# Editing an antibody against a DUF1573 protein

The target was a DUF1573 domain-containing protein from Bacteroidota, possibly a single domain of it: MKTNINTFLKDPLGFTKGIFCFKKVLSYLLCLTFASTFSQAKMEIKDAKKSFGMVKKGEVVKLDYDFTNTGTEPLLITDVEVSCSCTTVDFPKQPIAPGQSAKVIVSFDTKTVYDRQDRVVLVKSNDPKSPAKIRYKGIVLRK

The starting antibody Fv, with its heavy chain (HC) and light chain (LC) each numbered sequentially: VH: QVQLVQSGAEVKKPGASVKVSCKASGYTLGSYPISWVRQAPGQGLEWMGVILSPLYTKYAQKLQGRVTMTTDTSTSTAYMELRSLRSDDTAVYYCARRRNSGLDVWGQGTTVTVSS VL: DIQMTQSPSSLSASVGDRVTITCRASEDILFGLSWYQQKPGKAPKLLIYAASQLHTGVPSRFSGSGSGTDFTLTISSLQPEDFATYYCQQYLKNATFGQGTKLEIK

In silico complex, binder last:
């Protein structure tokens, strides 16, 4: 896998040397005019912050976090970090190919918590910007 | 029942290399990352790096270029090799499993002494 | 690198005392902090992960608090077996240990 392209979009001749495009040369834009890109995995999360509203204590809340590998190298999720034992996370163990999508599933057991909840899960990967943050919030009603 | 058992103490000369082994039992090596941590005499803990697989290995910047971490799943053994040894590499070297946001299982430590 | 600074570097206390050790990160690490106990000649043992979550089997006299950059380990009533060196570790980006706090008998 190569150090290449991430931006949109550009040229036969490379980067800052990429040909500037006016409208009458727009058809050549695809050939040249992209910035230099680095080979990397990139975890792009669709909706990183979710609300589960109100639930009764004892319920298990499940939240799906969809993501796409928008990078040029396989994306490997290596670990997740949770703020309490009340949170478990199911994530793909296999690398996600460039352009492919998958999901991280958070299970929040409300048996031992109550009132306002606002929690972060950190998703570690080979993305240079790792860790990624996903977040959920809501209210756990007392009995 | 989960254990990490490390290879024995080593005495090395400056410029040599050392390769410490860490045999895992009671779980599948590669299911959780292995971190390597060292401690010089009378000093604190120093994180050296972490390995999950050939696709995920990270080293402390200070050691980049001198350290290699590998795993052999057929023998359930992790390895840390430190090259171009100096006297200030004298330390106890630990392997530790990372699970549930912590280093929950540690090897017994391997003393490496670097002296001329 | 994220730097971790522990205070104090050493501390003398008596059995039964309440002991507080602090750890400060050079940048925001959220909840990404763990605490370890180490006795001479032994490997460290995990006490607390995620700043405040007690590891299985650790006595309830140990507790952790804080988030962001400032974190505290508290031992509510010191026992003879608690005399040891304590380390914090950030694990948000790679990992970094604090320099340690040696807890000695007064």
């Amino acid at each position: 896998m190569k150090t290449n392209i991430n931006t949109f979009l550009k040229d036969p001749l490379g980067f800052t040397k990429g040909i500037f495009c006016f409208k009458k040369v727009l058809s050549y834009l695809l050939c040249l005019t992209f910035a230099s890109t680095f080979s990397q995995a990139k975890m792009e999360i669709k909706d990183a912050k979710k609300s589960f509203g109100m639930v009764k204590k004892g319920e298990v809340v499940k939240l799906d976090y969809d993501f796409t590998n928008t990078g040029t190298e396989p994306l490997l999720i290596t670990d997740v970090e949770v703020s309490c034992s009340c949170t478990t996370v199911d994530f793909p163990k296999q690398p996600i190919a460039p352009g492919q999508s998958a999901k991280v599933i958070v299970s929040f057991d409300t048996k031992t918590v109550y009132d306002r909840q606002d929690r972060v899960v950190l998703v570690k990967s080979n993305d240079p910007k790792s860790p990624a943050k996903i977040r959920y919030k809501g209210i756990v009603l007392r009995k | 029942q989960v254990q990490l058992v490390q290879s024995g103490a080593e005495v090395k000369k400056p410029g040599a290399s050392v390769k410490v082994s860490c045999k895992a039992s009671g779980y599948t090596l590669g299911s959780y990352p292995i971190s390597w941590v060292r401690q010089a005499p009378g000093q604190g803990l120093e994180w050296m790096g972490v390995i999950l697989s050939p696709l995920y290995t990270k080293y402390a910047q200070k050691l980049q270029g001198r350290v290699t971490m590998t795993t052999d799943t057929s023998t359930s053994t992790a390895y840390m090799e430190l090259r171009s040894l100096r006297s200030d590499d004298t330390a106890v070297y630990y392997c530790a499993r990372r699970r549930n946001s912590g280093l929950d299982v540690w090897g017994q430590g391997t003393t490496v002494t670097v002296s001329s | 690198d994220i730097q971790m600074t522990q205070s104090p570097s050493s501390l003398s206390a008596s059995v039964g005392d309440r002991v507080t050790i602090t750890c400060r990160a050079s940048e925001d690490i959220l909840f990404g902090l763990s605490w370890y106990q180490q006795k001479p000649g032994k490997a460290p043992k995990l006490l607390i992960y995620a700043a405040s979550q007690l590891h299985t089997g650790v006595p309830s006299r140990f507790s952790g608090s804080g988030s962001g950059t400032d974190f505290t380990l508290t031992i509510s009533s010191l026992q003879p077996e608690d005399f040891a060196t304590y380390y914090c570790q950030q694990y948000l980006k790679n990992a970094t240990f604090g320099q340690g706090t040696k807890l000695e008998i007064k």

Every structure and binding effect described here came from computational prediction, not from a laboratory test.

## 1. HC R98K

Following HC R98K, the complex showed improved predicted binding, and the variant became the working design. In CDR-H3, HC Arg98 had formed salt bridges with the target's Asp79 and Glu81, close to the like charge of its Lys124. Lysine did the same, while two LC packing contacts disappeared, so the contacts did not explain the gain.

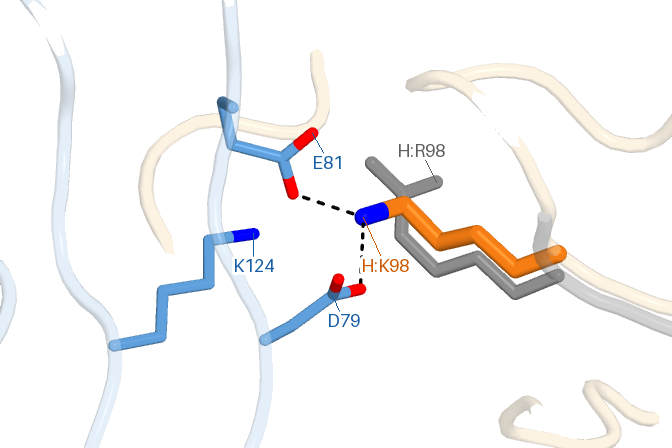
HC R98K, with the old side chain in gray, the new one in orange and target Asp79, Glu81 and Lys124 in blue. These views use one predicted model apiece and draw its polar contacts as dashes; the text counts only contacts that most of the models share.

## 2. HC P54N/LC L92F

The predicted consequence of HC P54N/LC L92F was stronger binding, and both edits were kept. HC position 54, in CDR-H2, made no lasting target contact with either residue. In CDR-L3, LC Leu92 had rested on target Leu122, whereas phenylalanine reached Pro131 too. A broad ring plausibly suited this nonpolar patch, though the edits were not tested separately.

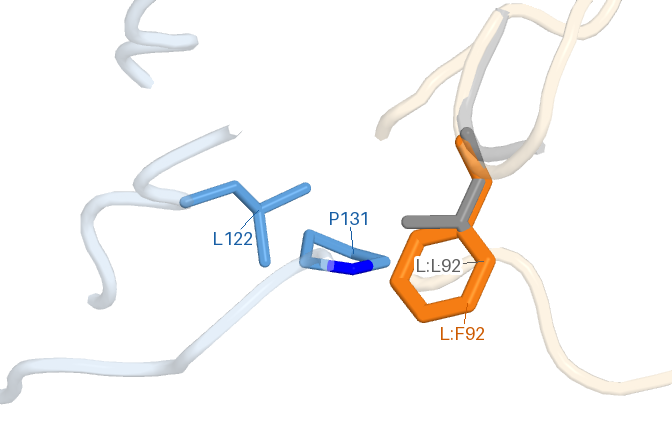
LC L92F beside target Leu122 and Pro131.

## 3. HC Y56W/LC F31V

The binding outlook for HC Y56W/LC F31V was strongly negative in the model. LC Phe31, in CDR-L1, had covered target Glu81, Val82, Ser83, Val120 and Leu122, and the smaller valine held on to none of them. In CDR-H2, tryptophan kept HC Tyr56's contacts with target Leu76 and Thr78 but lost Asn126. Either loss could have contributed.

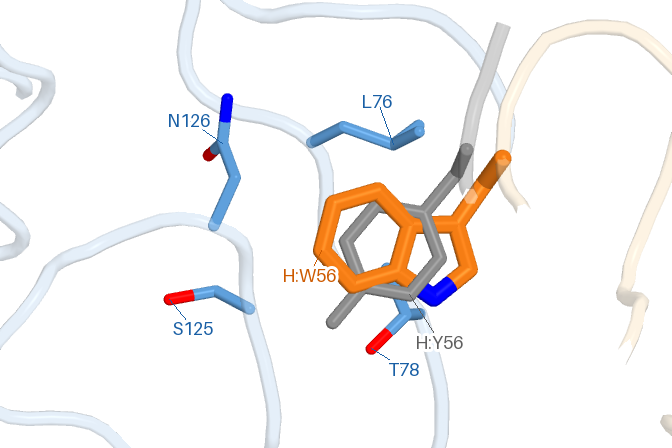
HC Y56W with target Leu76, Thr78, Ser125 and Asn126.

## 4. HC Y56H

The HC Y56H variant was predicted to bind far less strongly than the working design. Tyrosine had spanned target Leu76, Thr78 and Asn126, but histidine met only Leu76. Since the larger tryptophan had also missed Asn126, the site probably favored tyrosine's particular shape over just any aromatic ring.

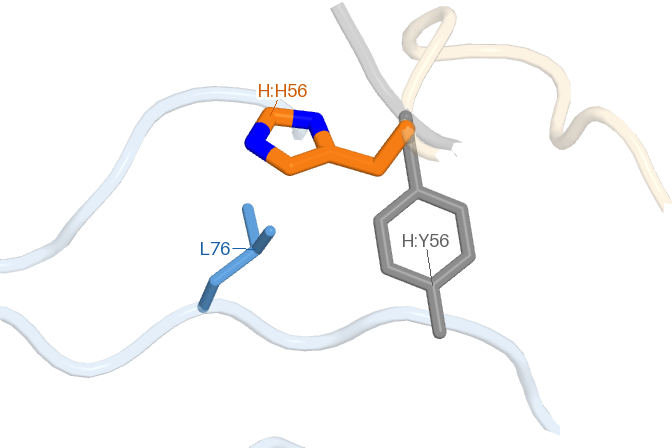
HC Y56H near target Leu76, with the old binder laid onto the new pose.

## 5. LC Q53F

With LC Q53F, modelled binding deteriorated sharply. Glutamine and phenylalanine at this CDR-L2 position both lay against target Ser83 and Cys84, so the contacts alone gave no explanation. One possibility is that this loop preferred a neighbor able to hydrogen bond, as LC Gln53 had done with the Ser83 backbone in the starting design.

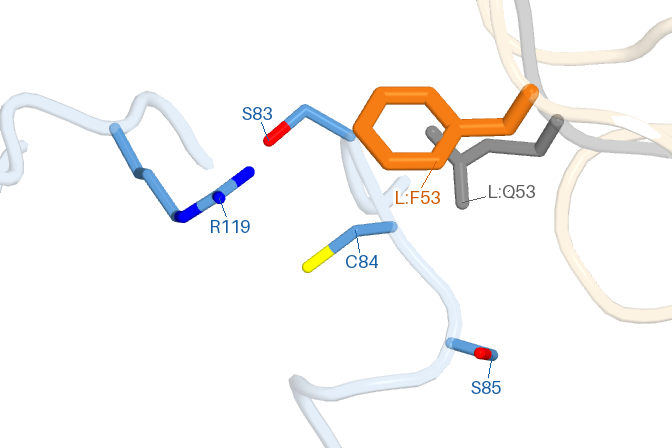
LC Q53F with target Ser83, Cys84, Ser85 and Arg119.

## 6. LC K93T

The prediction placed LC K93T about level with the working design, and the edit was not adopted. LC Lys93, in CDR-L3, had leaned on target Pro131, while threonine only grazed Pro131 and Lys124. Neither lysine's reach nor its charge seemed to matter much here.

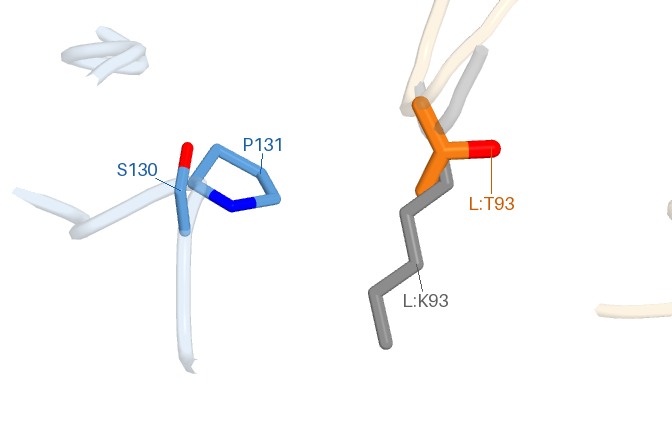
LC K93T near target Ser130 and Pro131.

## 7. LC F31N/Y49L/Y91I/K93G

Following LC F31N/Y49L/Y91I/K93G, predicted binding was severely impaired, and the antibody could not be placed reliably on the target. The edits removed LC Phe31's broad packing, the ring of LC Tyr91 (CDR-L3) from target Glu81, and LC Lys93's side chain from Pro131. Framework residue LC Tyr49 had only brushed target Cys84 and Ser85. Losing Phe31 was a plausible cause, but it was not isolated.

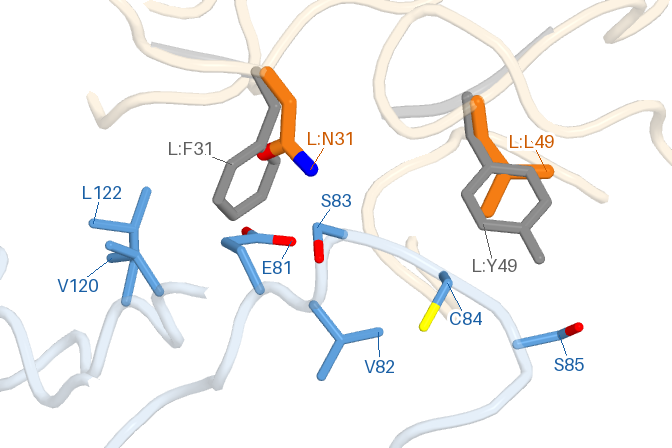
LC F31N/Y49L laid onto the earlier design's pose, with target Glu81 to Ser85, Val120 and Leu122.

## 8. HC R99Y/L103F, LC Q53N/Y91D

The computed consequence of HC R99Y/L103F with LC Q53N/Y91D was roughly preserved binding, and the working design stayed. Neither CDR-H3 position engaged the target steadily, before or after. LC Asn53 traded glutamine's packing for a hydrogen bond to the target's Ser83 backbone.

LC Asp91 lost tyrosine's packing on target Glu81, kept its backbone hydrogen bond to Lys124 and added a salt bridge to that lysine. It also put a negative charge near target Asp79 and Glu81, so attraction and repulsion may have cancelled.

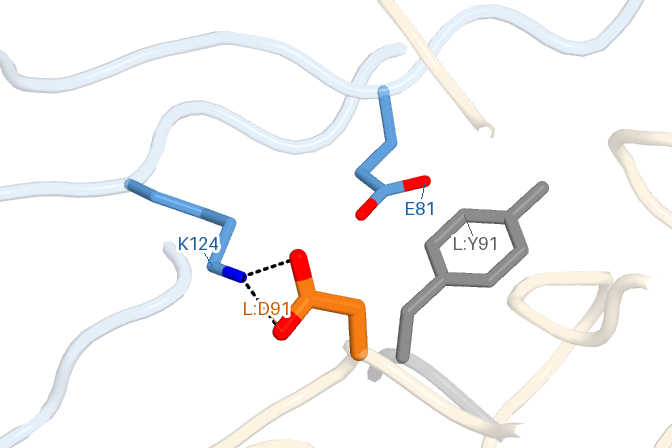
LC Y91D with target Glu81 and Lys124.

## 9. HC S101K, LC F31A/F92H/K93R

For HC S101K with LC F31A/F92H/K93R, the predicted outlook was very poor, and no dependable binding arrangement emerged. HC Ser101, in CDR-H3, had hydrogen bonded to target Glu81 and the Val82 backbone, a close fit that a long lysine might not reproduce. The LC edits stripped away the Phe31 ring and altered both residues lying on target Pro131. No single edit could be blamed.

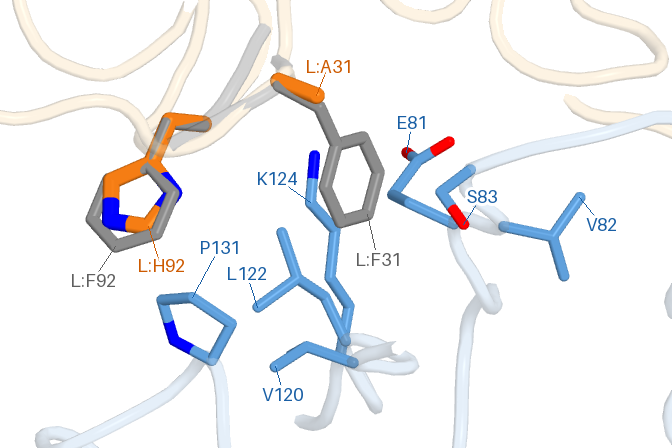
LC F31A/F92H laid onto the earlier design's pose, with target residues including Glu81, Val120, Leu122 and Pro131.

## 10. HC S101P, LC A50L/Q53R/Y91K

The variant carrying HC S101P and LC A50L/Q53R/Y91K was expected to bind much less strongly than the working design. Its position on the target was uncertain, leaving only guesses at the cause. Proline lacked HC Ser101's hydrogen-bonding hydroxyl. Leucine and arginine added bulk in CDR-L2, where LC Ala50 and Gln53 had met target Ser83. LC Lys91 brought a positive charge to a position bonded to target Lys124.

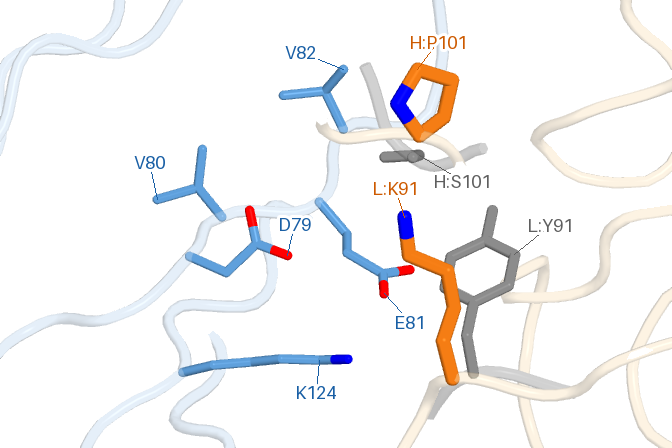
LC Y91K and HC S101P with target Asp79 to Val82 and Lys124.

## 11. HC K98Q

With HC K98Q, computed binding fell far below that of the working design. Lysine's salt bridges to target Asp79 and Glu81 gave way to a hydrogen bond to Asp79 alone. Relief from the like charge of target Lys124 and some new packing elsewhere did not compensate. Both arginine and lysine had bridged the acidic pair, suggesting that positive charge was the key property.

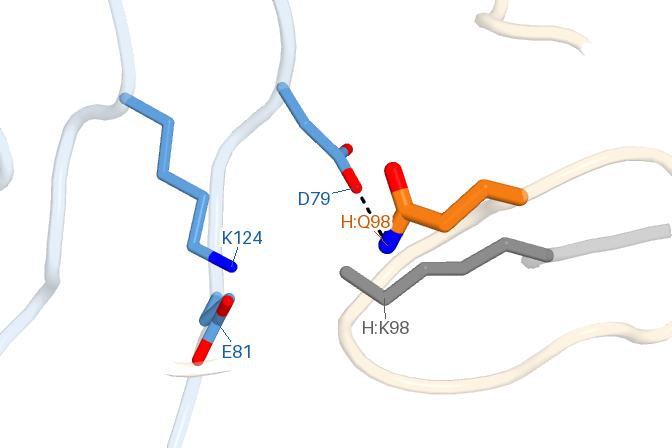
HC K98Q with target Asp79, Glu81 and Lys124.

## 12. LC Y91S

Modelling placed LC Y91S above the working design, and the edit was carried forward. Where tyrosine had packed against target Glu81, serine hydrogen bonded to it, and the backbone bond to Lys124 survived. CDR-H3 also adjusted: HC Ser101 gave up its hydrogen bonds, while HC Asn100 settled against Glu81 and bonded to the Val82 backbone. A small, neutral hydroxyl probably suited this charged spot better than a bulky ring.

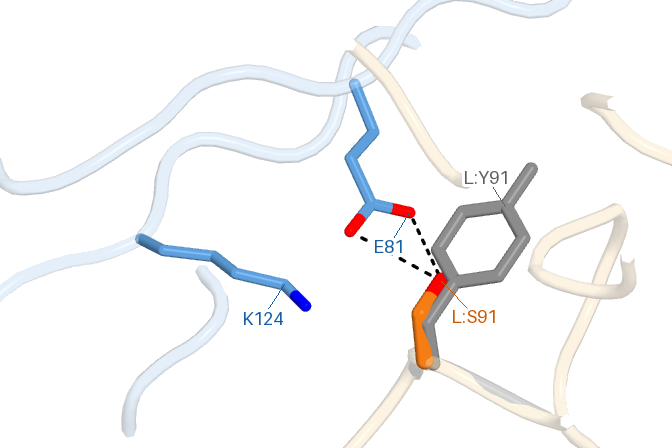
LC Y91S with target Glu81 and Lys124.

## 13. HC K58Y/S101H, LC A50F/S91Y

Following HC K58Y/S101H with LC A50F/S91Y, predicted binding dropped steeply and the model found no convincing placement. HC Lys58, in CDR-H2, had made no stable target contact. The other edits put rings where small residues had sat: HC Ser101 at the edge of target Glu81, LC Ala50 against Ser83, and LC Ser91 bonded to Glu81. Crowding may have been responsible, on top of undoing the previous gain.

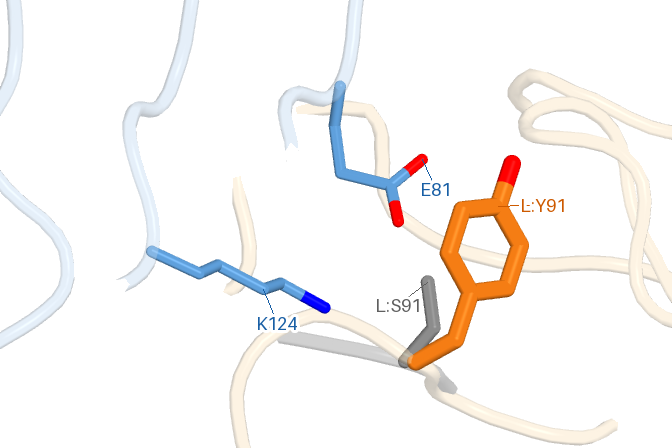
LC S91Y with target Glu81 and Lys124.

## 14. HC P33L, LC G32A/Q53N/A95I

The modelled consequence of HC P33L with LC G32A/Q53N/A95I was stronger binding, and all four edits entered the working design. HC Leu33, in CDR-H1, lay against target Asp79 as proline had. LC Asn53 kept the hydrogen bond to the Ser83 backbone but shed glutamine's packing. LC Ala32 (CDR-L1) only skimmed target Glu81 and Leu122, and LC position 95 (CDR-L3) still had no steady contact.

The new contacts arose at unedited residues. HC Leu55 reached target Leu76, and LC Phe92 added packing on Lys133 and a backbone hydrogen bond to Lys124. The loops may have seated better, though no one edit could take the credit.

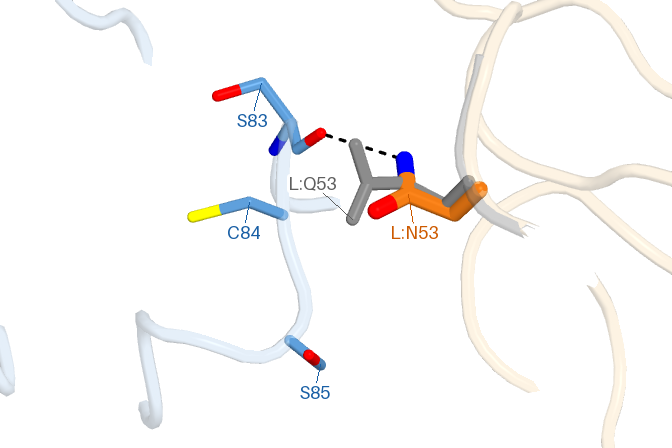
LC Q53N with target Ser83, Cys84 and Ser85.

## 15. HC R99F/LC K93T

The predicted outlook for HC R99F/LC K93T was about neutral, and neither edit was kept. HC position 99 again had no lasting hold on the target. LC Thr93 gave up lysine's contact with target Pro131 and lightly brushed Lys124 and Ser130. Elsewhere, the HC gained some packing while LC Phe92 lost its backbone hydrogen bond. As in designs 6 and 8, these positions looked tolerant.

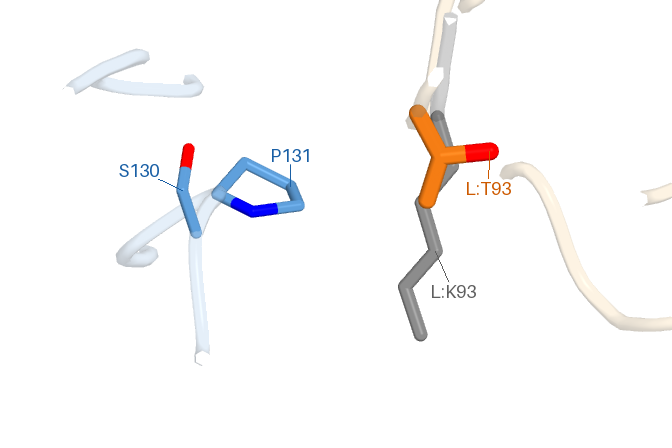
LC K93T near target Ser130 and Pro131.

## 16. LC F31M

The LC F31M variant was predicted to bind less strongly than the working design. Methionine retained phenylalanine's contacts with target Glu81, Val82, Val120 and Leu122 but missed Ser83. The hydrogen bond to the Val82 backbone also shifted from HC Asn100 back to HC Ser101. A flexible nonpolar chain apparently filled this site less well than a flat ring.

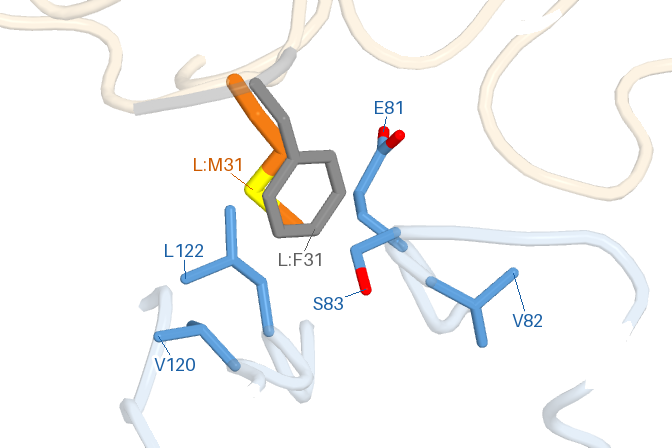
LC F31M with target Glu81, Val82, Ser83, Val120 and Leu122.

## 17. HC S53V/LC S91D

With HC S53V/LC S91D, expected binding declined, and the working design stayed. HC position 53, in CDR-H2, had no steady target contact either way, although nearby HC Leu52 and Tyr56 lost target Thr78 and Asn126, respectively. LC Asp91 exchanged serine's hydrogen bond to target Glu81 for a salt bridge with Lys124, again sitting close to acidic Asp79 and Glu81. That repulsion may have hurt, but the HC edit could also have contributed.

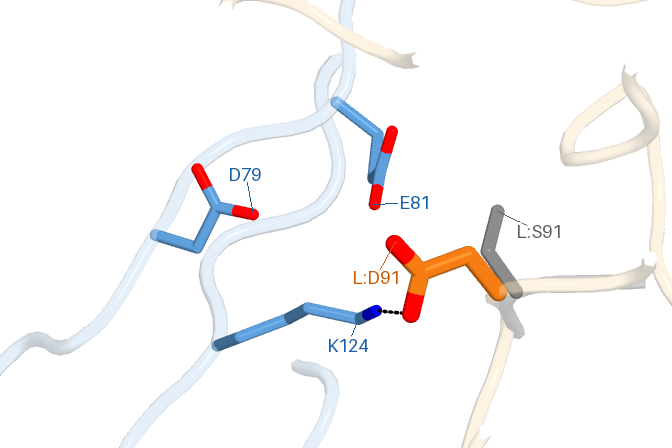
LC S91D with target Asp79, Glu81 and Lys124.

## What the target wants from a binder

Design 14 was the best overall, with a confidently modelled interface and far better predicted binding than the start. It carried HC P33L/P54N/R98K and LC G32A/Q53N/Y91S/L92F/A95I.

Its sequence: VH: QVQLVQSGAEVKKPGASVKVSCKASGYTLGSYLISWVRQAPGQGLEWMGVILSNLYTKYAQKLQGRVTMTTDTSTSTAYMELRSLRSDDTAVYYCARKRNSGLDVWGQGTTVTVSS VL: DIQMTQSPSSLSASVGDRVTITCRASEDILFALSWYQQKPGKAPKLLIYAASNLHTGVPSRFSGSGSGTDFTLTISSLQPEDFATYYCQQSFKNITFGQGTKLEIK

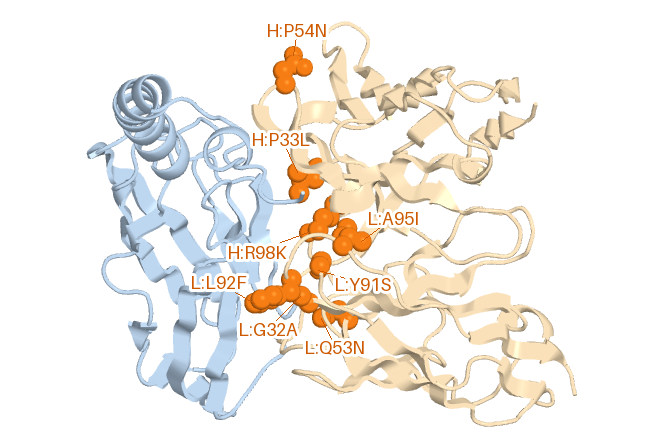
The final complex, with the target in pale blue, the binder in pale orange and side chains that differ from the start as orange spheres.

The predictions favored a positive charge at HC 98, preferably lysine, facing target Asp79 and Glu81. Beside it, they favored a small, neutral serine at LC 91, bonding to Glu81 through its side chain and to Lys124 through its backbone.

Around this polar center, they preferred phenylalanine at LC 31, across target Glu81 to Ser83, Val120 and Leu122, and tyrosine at HC 56, against Thr78 and Asn126. With less direct evidence, they supported phenylalanine at LC 92, over target Leu122 and Pro131, and an amide side chain at LC 53 for the Ser83 backbone. HC 99 and LC 93 appeared more forgiving.

The predictions argued against neutralizing HC 98, replacing LC Phe31 or HC Tyr56, and putting phenylalanine at LC 53. Charge at LC 91, bulk at LC 50 and replacements for HC Ser101 also looked unpromising, though these were only tried alongside other edits.